Researcher: The target is a transcriptional regulator.

Target sequence: MSDVVKVVIGDRLGKGQAVARGVEAAGGVAILIPGMAADLRVGDVMHSEQADLGIAFCGSGGAGALMAANKYGYKVEHHLRSVEAGVTALRNGARVLGFGFLDTEELGRRLVEEYRRLKAEGKT

Starting binder sequence: SPYNNVDMNKMTNKDVDDLYDYMDEVLEKYDAYELEEPPEEMIERAFAALGDDSSDYAGVMLFRSKNMFFLFGTSKDKKIVFGAIPEKEVLQ

Predicted complex (target, then binder):
């Protein structure tokens, strides 16, 4: 089957573009969700695409991640404020991550790299 | 707004999809934008204006347009609110 990390990203008004570039630079596939409710749809798209990771952004952090948990039972962490916090959340088993405004290439790259590492260790 | 303090366990997947479509429509119509890190007091007033309590919610989005705020809130116990608030009720 595919070993490419598939990542769903809320892209409200282009506020997911940098993380998507980071995902692709690390060899992952980015699936961008448009619209004002984009971050709230992350769980739906992650479920339908059978994606490995979901990333949501919002000003207070995590509304989209919480909806993914409420609707589909994904393990989530929200109010994440750094790349290192996101990497730690993956290590803790979270697969939908809610950040404040941290749309950066480094975030996308680091999350794909860490997920790939976890998968190689049989921890996904 | 029909989405004041609604229990998600009583919503079908279609009901939730309808909410997202409603949010897309309303927020686009009013050229709303999400506030980055709004002050806690502003969030508290927005919830109070909808007859709710910000301490019950773990995920919040606060949007602003010309004369209005729009608040989305969700909790770990599957409560949802989405509503419009006149700016005077949020701003002192």
């Amino acid at each position: 089957m595919s070993d490419v990390v598939k990542v769903v990203i809320g892209d409200r008004l282009g506020k997911g573009q940098a993380v998507a570039r980071g995902v692709e630079a690390a060899g992952g596939v980015a699936i961008l969700i448009p619209g004002m409710a984009a971050d709230l749809r992350v769980g739906d798209v992650m479920h339908s695409e059978q994606a490995d990771l979901g990333i949501a952004f919002c000003g207070s952090g995590g509304a989209g991640a919480l909806m993914a948990a409420n609707k589909y039972g994904y393990k989530v962490e929200h109010h994440l404020r750094s790349v290192e916090a996101g990497v730690t959340a993956l290590r803790n088993g979270a697969r939908v991550l809610g950040f404040g405004f941290l749309d950066t290439e480094e975030l996308g790259r680091r999350l794909v790299e860490e997920y790939r590492r976890l998968k190689a260790e049989g921890k996904t | 707004s029909p989405y004041n303090n609604v229990d998600m366990n009583k919503m079908t997947n279609k009901d939730v999809d309808d909410l997202y479509d409603y949010m897309d429509e309303v927020l686009e119509k009013y050229d709303a934008y999400e506030l980055e890190e709004p002050p806690e007091e502003m969030i508290e007033r927005a919830f109070a204006a909808l007859g709710d309590d910000s301490s019950d919610y773990a995920g919040v989005m606060l949007f602003r347009s010309k004369n209005m705020f729009f608040l989305f809130g969700t909790s770990k116990d599957k409560k949802i609110v989405f509503g419009a608030i006149p700016e005077k009720e949020v701003l002192q």

Modeller: All structures and outcomes here are computed, with each effect drawn from a comparison of predicted interfaces rather than from measurement.

Researcher: Does the binder's E37M variant bind more tightly than the starting design?

Modeller: No, it is predicted to bind less tightly. In its loop, E37 only grazes the target's G59 and R81. Methionine gains a backbone hydrogen bond with G59 and rests on the target's F101, while the binder's M8 reaches the target's K71. However, the binder's E36 loses its own contact with F101, so the gain there may be just an exchange. We keep the starting design.

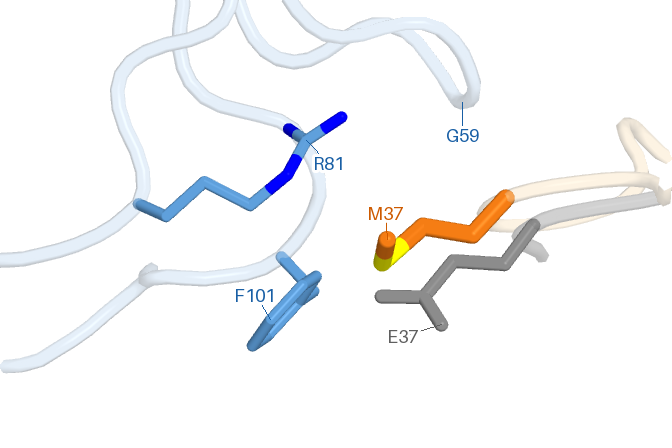
E37M near the target's G59, R81 and F101, with the old side chain gray, the new one orange and target residues blue. Throughout, dashed lines are the polar contacts of just the one model drawn; the text follows the consensus of the predictions, so the two can differ.

Researcher: Does K78N strengthen binding?

Modeller: No, predicted binding gets much weaker. K78, on the binder's fourth strand, lies against the target's N70 and hydrogen bonds to its backbone. With asparagine, the binder cannot be placed reliably on the target. The shorter side chain probably cannot span the distance that lysine does.

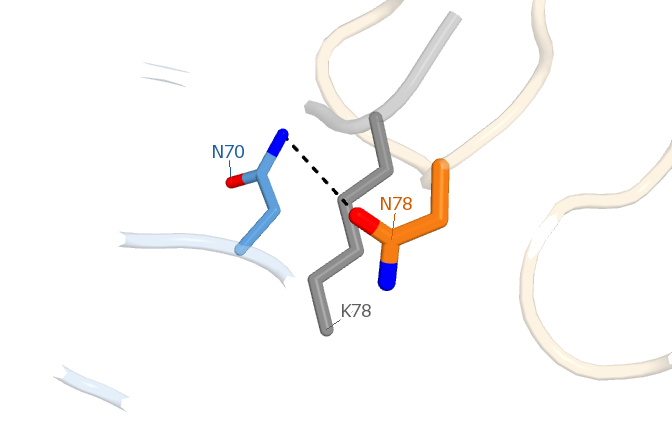
K78N beside the target's N70.

Researcher: Would T74V with S75T be worth keeping?

Modeller: No, modelled binding declines sharply. On the third strand, T74 touches the target's L66 and M67 and hydrogen bonds to N70, which S75 also engages through its backbone. The pair removes a hydroxyl at 74 and adds a branch at 75, but the resulting complex is too uncertain to show which matters.

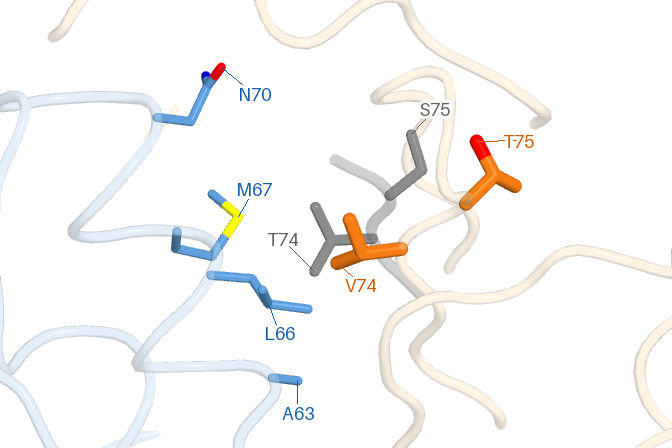
T74V and S75T with the target's A63, L66, M67 and N70.

Researcher: Does a variant with E34A and F72H bind more tightly?

Modeller: No, far less tightly in the prediction. The binder's loop residue E34 forms a salt bridge with the target's R12, hydrogen bonds to the G59 backbone and touches C58 and F101. F72, on the third strand, covers the target's nonpolar L40, A63 and M67. Alanine cannot make the salt bridge and histidine is more polar than phenylalanine, so either could explain why no dependable binding arrangement emerges.

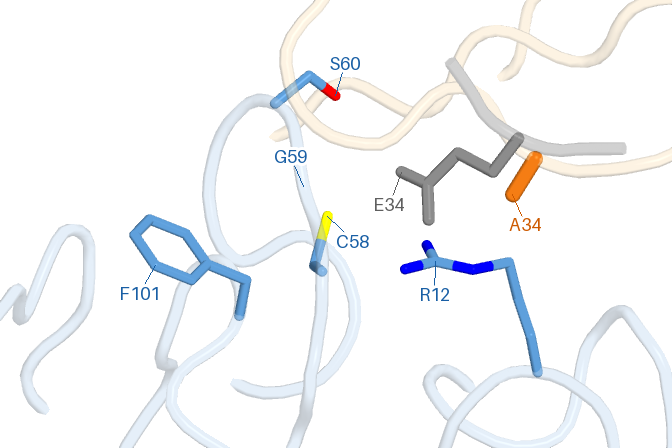
E34A among the target's R12, C58, G59, S60 and F101.

Researcher: Does M23G strengthen the interaction?

Modeller: No, it is expected to weaken it greatly, and the binder's placement becomes uncertain. M23 extends from the first helix onto the target's L40. Glycine removes that hydrophobic contact and tends to destabilize helices, and both effects may contribute.

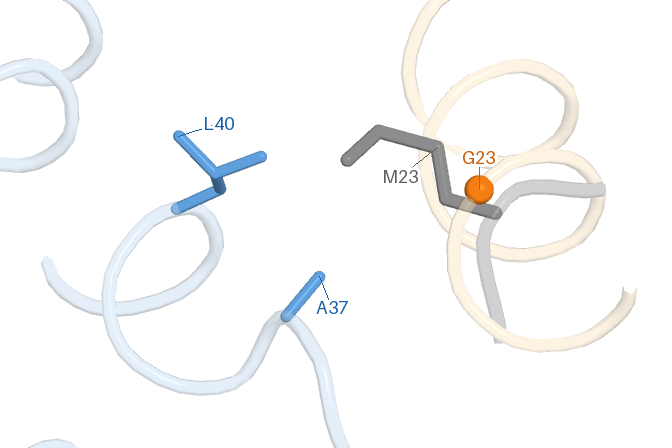
M23G near the target's A37 and L40.

Researcher: Would N13E be worth adopting?

Modeller: No, predicted binding declines. N13, in the first helix, just brushes the target's K71. A glutamate might seem a natural partner for lysine, but it makes no consistent target contact, and the binder's F63 loses touch with the target's M36. An opposite charge nearby does not guarantee a salt bridge.

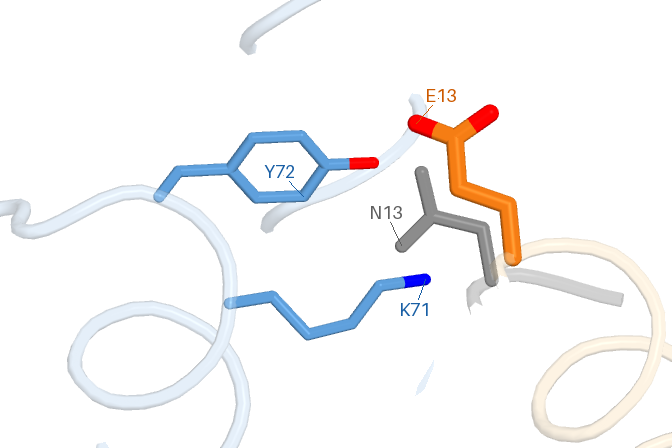
N13E near the target's K71 and Y72.

Researcher: Do E34Y and E37D together make the binder hold more tightly?

Modeller: No, the modelled hold is much looser. Y34 still reaches the target's R12, C58 and G59, hydrogen bond included, but loses the salt bridge and F101. D37 finds no lasting contact. Elsewhere, the binder's M61 gains the target's D39, but E36 leaves F101 and D24 loses its bond to the target's M36 backbone. The missing charge at 34 is a plausible cause, though the pair does not isolate it.

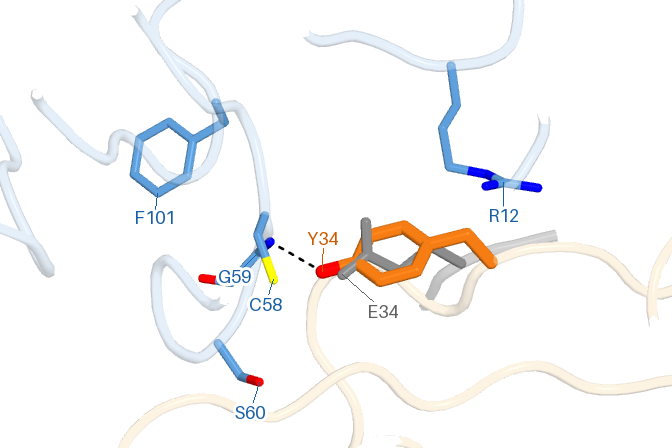
E34Y with the target's R12, C58, G59, S60 and F101.

Researcher: Does L27Q with E34D strengthen binding?

Modeller: No, computed binding is far weaker. In the first helix, Q27 keeps leucine's contact with the target's M36 and adds a backbone hydrogen bond. D34 retains the R12 salt bridge but no longer reaches the target's C58, G59 or F101. The binder's E36 picks up the target's K15, while F72 loses M67. Glutamate's length may matter as well as its charge, although the polar replacement at 27 could share the blame.

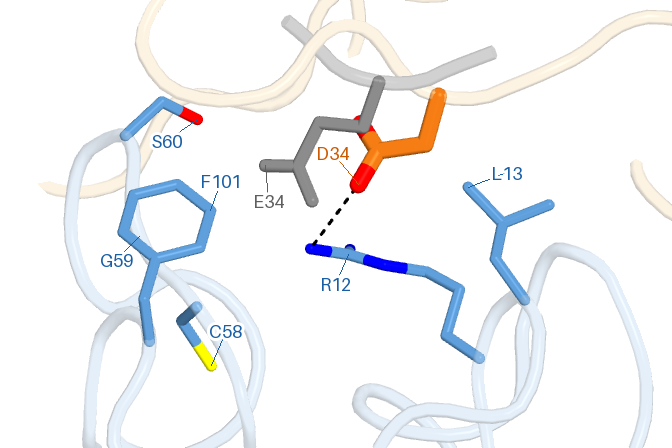
E34D with the target's R12, C58, G59, S60 and F101.

Researcher: Would E37L plus K76Y be worth keeping?

Modeller: No, binding is predicted to decline. L37 only skims the target's G59 and F101. In another binder loop, K76 scarcely meets the target's L66 and N70, whereas tyrosine lies against L66 and hydrogen bonds to the target's H78. The binder's M8 also gains K71. These added contacts do not explain the decline.

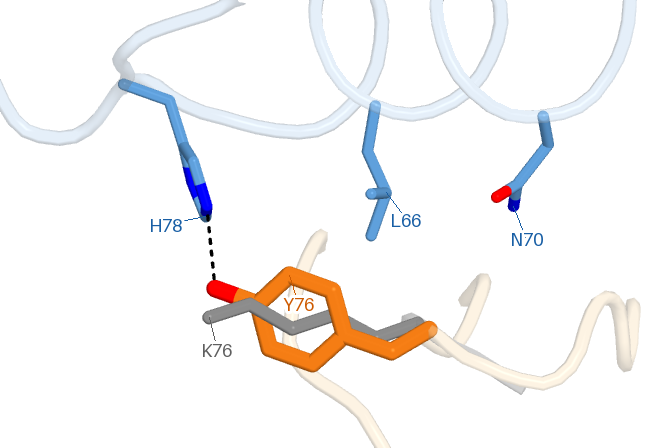
K76Y beside the target's L66, N70 and H78.

Researcher: Does the D24T variant bind more tightly?

Modeller: No, it is modelled as binding far less tightly. From the first helix, D24 hydrogen bonds to the backbone of the target's M36 and A37 and forms a salt bridge with R41. Threonine makes none of these bonds, and the binder's E36 and F63 lose contacts too. The carboxylate appears to anchor this region by satisfying backbone groups and a positive charge at once.

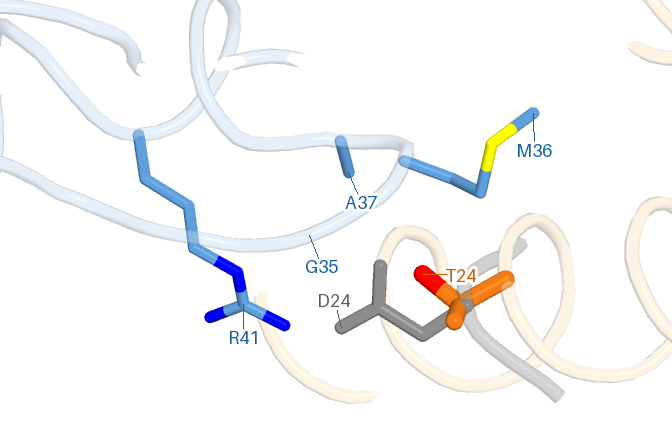
D24T with the target's G35, M36, A37 and R41.

Researcher: Does V16Y strengthen binding?

Modeller: Yes, it strengthens predicted binding. V16, in the first helix, touches only the target's K71, while tyrosine reaches both K71 and M67. Its ring probably helps by covering methionine and the hydrocarbon stretch of lysine. A close approach between two negative charges, the binder's D17 and the target's D44, also disappears. This becomes the best design so far.

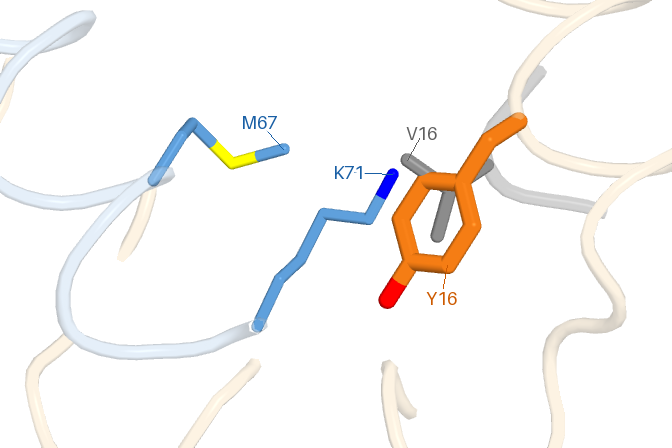
V16Y against the target's M67 and K71.

Researcher: On that background, would M8I with E28Q be worth keeping?

Modeller: No, computed binding falls steeply. The loop residue M8 lies against the target's M67 and N70, but isoleucine hardly reaches even N70. In the first helix, position 28 grazes the target's M36 either way. The binder's Y20 also loses M67, and K78 no longer nestles against N70. The shorter, branched side chain at 8 may be responsible, but E28Q cannot be excluded.

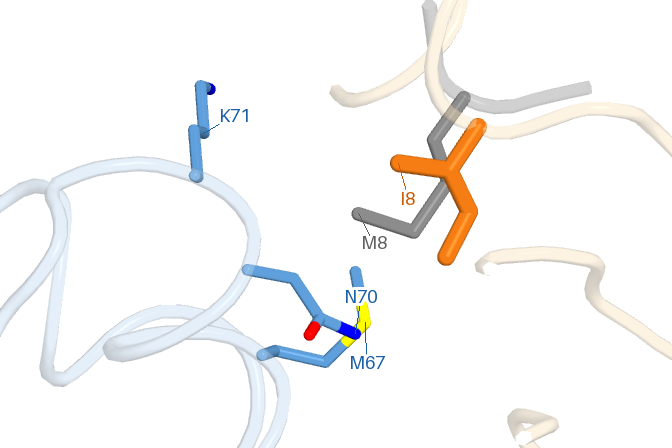
M8I near the target's M67, N70 and K71.

Researcher: Does a variant with D24W and M61S bind more tightly than the best design so far?

Modeller: No, far less tightly by prediction, with no trustworthy arrangement of the complex. Tryptophan replaces the anchoring carboxylate at 24, and serine shortens a second-strand residue that touches the target's L40, C58 and A63. Given D24T, losing the aspartate may be enough, so this says little about serine.

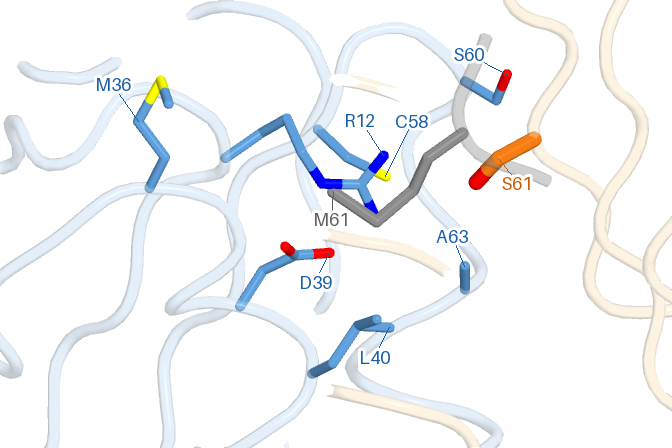
M61S with the target's L40, C58, A63 and neighbouring residues.

Researcher: Does A58Y with F63N strengthen binding?

Modeller: No, modelled binding becomes much weaker, and the binder's position is unresolved. Both sit on the second strand, where A58 lightly touches the target's G61, L66, H78 and H79, and F63 rests on its M36. Tyrosine might crowd the first site, while asparagine would remove aromatic cover from the second.

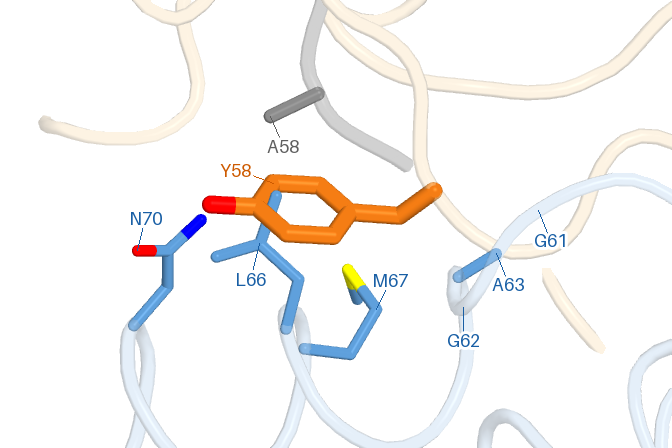
A58Y, laid onto the earlier design's pose, near the target's G61, G62, A63, L66, M67 and N70.

Researcher: Would D52H and M61Q be worth adopting together?

Modeller: Yes, predicted binding improves. Position 52, in a binder loop, has no regular target contact before or after. Q61 keeps the target's A63 but gives up methionine's contacts with L40 and C58. The contacts do not account for the gain, and neither replacement can be credited alone. Both join V16Y in the best design so far.

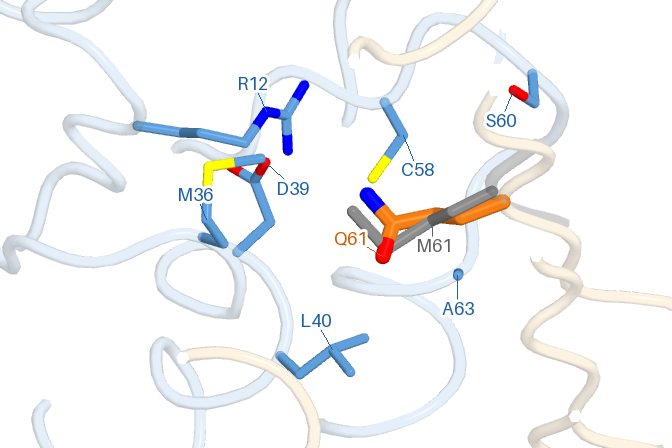
M61Q with the target's L40, C58, A63 and neighbouring residues.

Researcher: Do E36M and L62P give tighter binding?

Modeller: No, the prediction is for far looser binding, without a credible placement. The binder's E36 touches the target's F101, and L62, on the second strand, makes a backbone hydrogen bond to the target's S60. Proline lacks an amide hydrogen and distorts strands, which makes it the likelier cause, though that remains an inference.

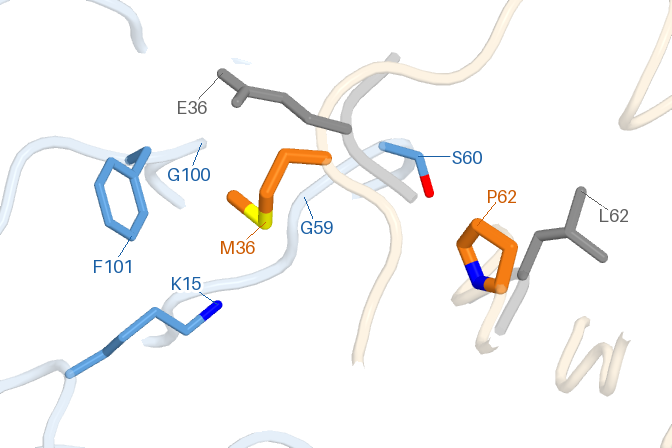
E36M and L62P near the target's K15, G59, S60, G100 and F101.

Researcher: Does M8Q with T74V strengthen binding?

Modeller: Yes, modelled binding gets stronger. Q8 gives up the target's M67 but stays against N70 and hydrogen bonds to it. V74 keeps the target's L66 and M67 while losing threonine's bond to N70, and the binder's N13 gains a hydrogen bond to K71. Glutamine may take over the polar role, leaving valine to suit the nonpolar patch. The earlier loss with T74V could therefore reflect S75T or the absence of Q8. Both replacements enter the best design so far.

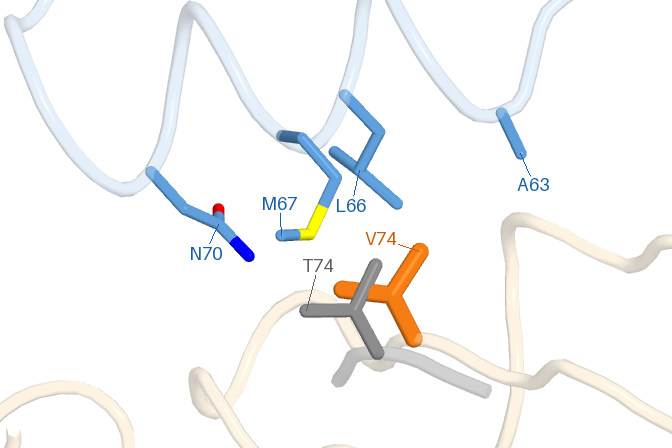
T74V with the target's A63, L66, M67 and N70.

Researcher: Would Q8V with E37Q be worth keeping?

Modeller: No, expected binding drops sharply. V8 touches the target's N70 but cannot hydrogen bond through its side chain. In the best design so far, the binder's E37 has a backbone bond with the target's G59 and a salt bridge with R81. Glutamine keeps the former and touches F101, but loses the salt bridge. The binder's Y20, V74 and S75 also lose contacts with the target's A37, L66 and N70, respectively. Either missing polar interaction could contribute.

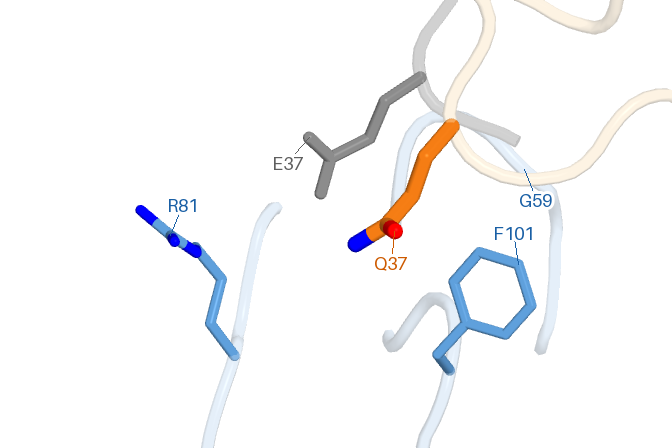
E37Q near the target's G59, R81 and F101.

Researcher: Does a variant with Y16W and V74W bind more tightly?

Modeller: No, much less tightly in the prediction. W16 touches the same target residues as tyrosine, M67 and K71. W74 keeps M67 but trades L66 for L40 and A63, which the binder's F72 already covers. Meanwhile, Q8 sits less closely on N70, N13 loses its bond to K71, and Y20 leaves M67. The larger rings may displace their neighbours.

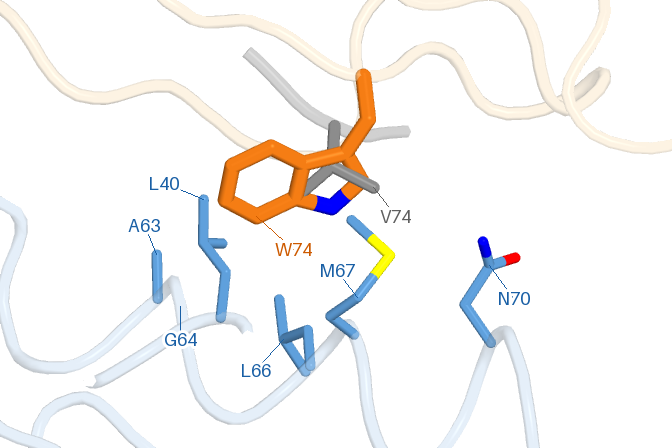
V74W among the target's L40, A63, L66, M67 and N70.

Researcher: Which design is best overall?

Modeller: The one carrying M8Q, V16Y, D52H, M61Q and T74V. It is predicted to bind far better than the starting design, with a confidently modelled interface.

Final sequence: SPYNNVDQNKMTNKDYDDLYDYMDEVLEKYDAYELEEPPEEMIERAFAALGHDSSDYAGVQLFRSKNMFFLFGVSKDKKIVFGAIPEKEVLQ

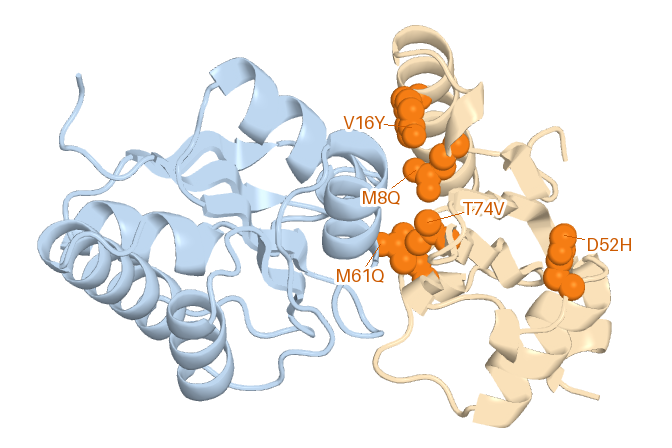
The final complex, with the target pale blue, the binder pale orange and side chains that differ from the start as orange spheres.

Researcher: What does this target want from a binder?

Modeller: The predictions favor nonpolar cover for the target's M36, L40, A63, L66 and M67, supplied by the binder's Y16, Y20, M23, L27, F63, F72, V74 and I80. Single replacements support tyrosine over valine at 16 and methionine over glycine at 23.

They also favor acidic side chains facing the target's arginines: the binder's D21 and D24 at R41, E34 at R12, and E37 at R81. Around the target's N70 and K71, they favor hydrogen bonding from the binder's Q8, N13 and K78 and the backbone of S75. Histidine at 52 and glutamine at 61 are supported only as a pair.

The clearest changes to avoid, according to the predictions, are removing the carboxylate at 24, shortening K78, stripping the side chain from 23, and putting methionine at 37 or glutamate at 13. Paired replacements also caution against altering E34, branched side chains at 8, proline at 62, and tryptophans at 16 and 74 together.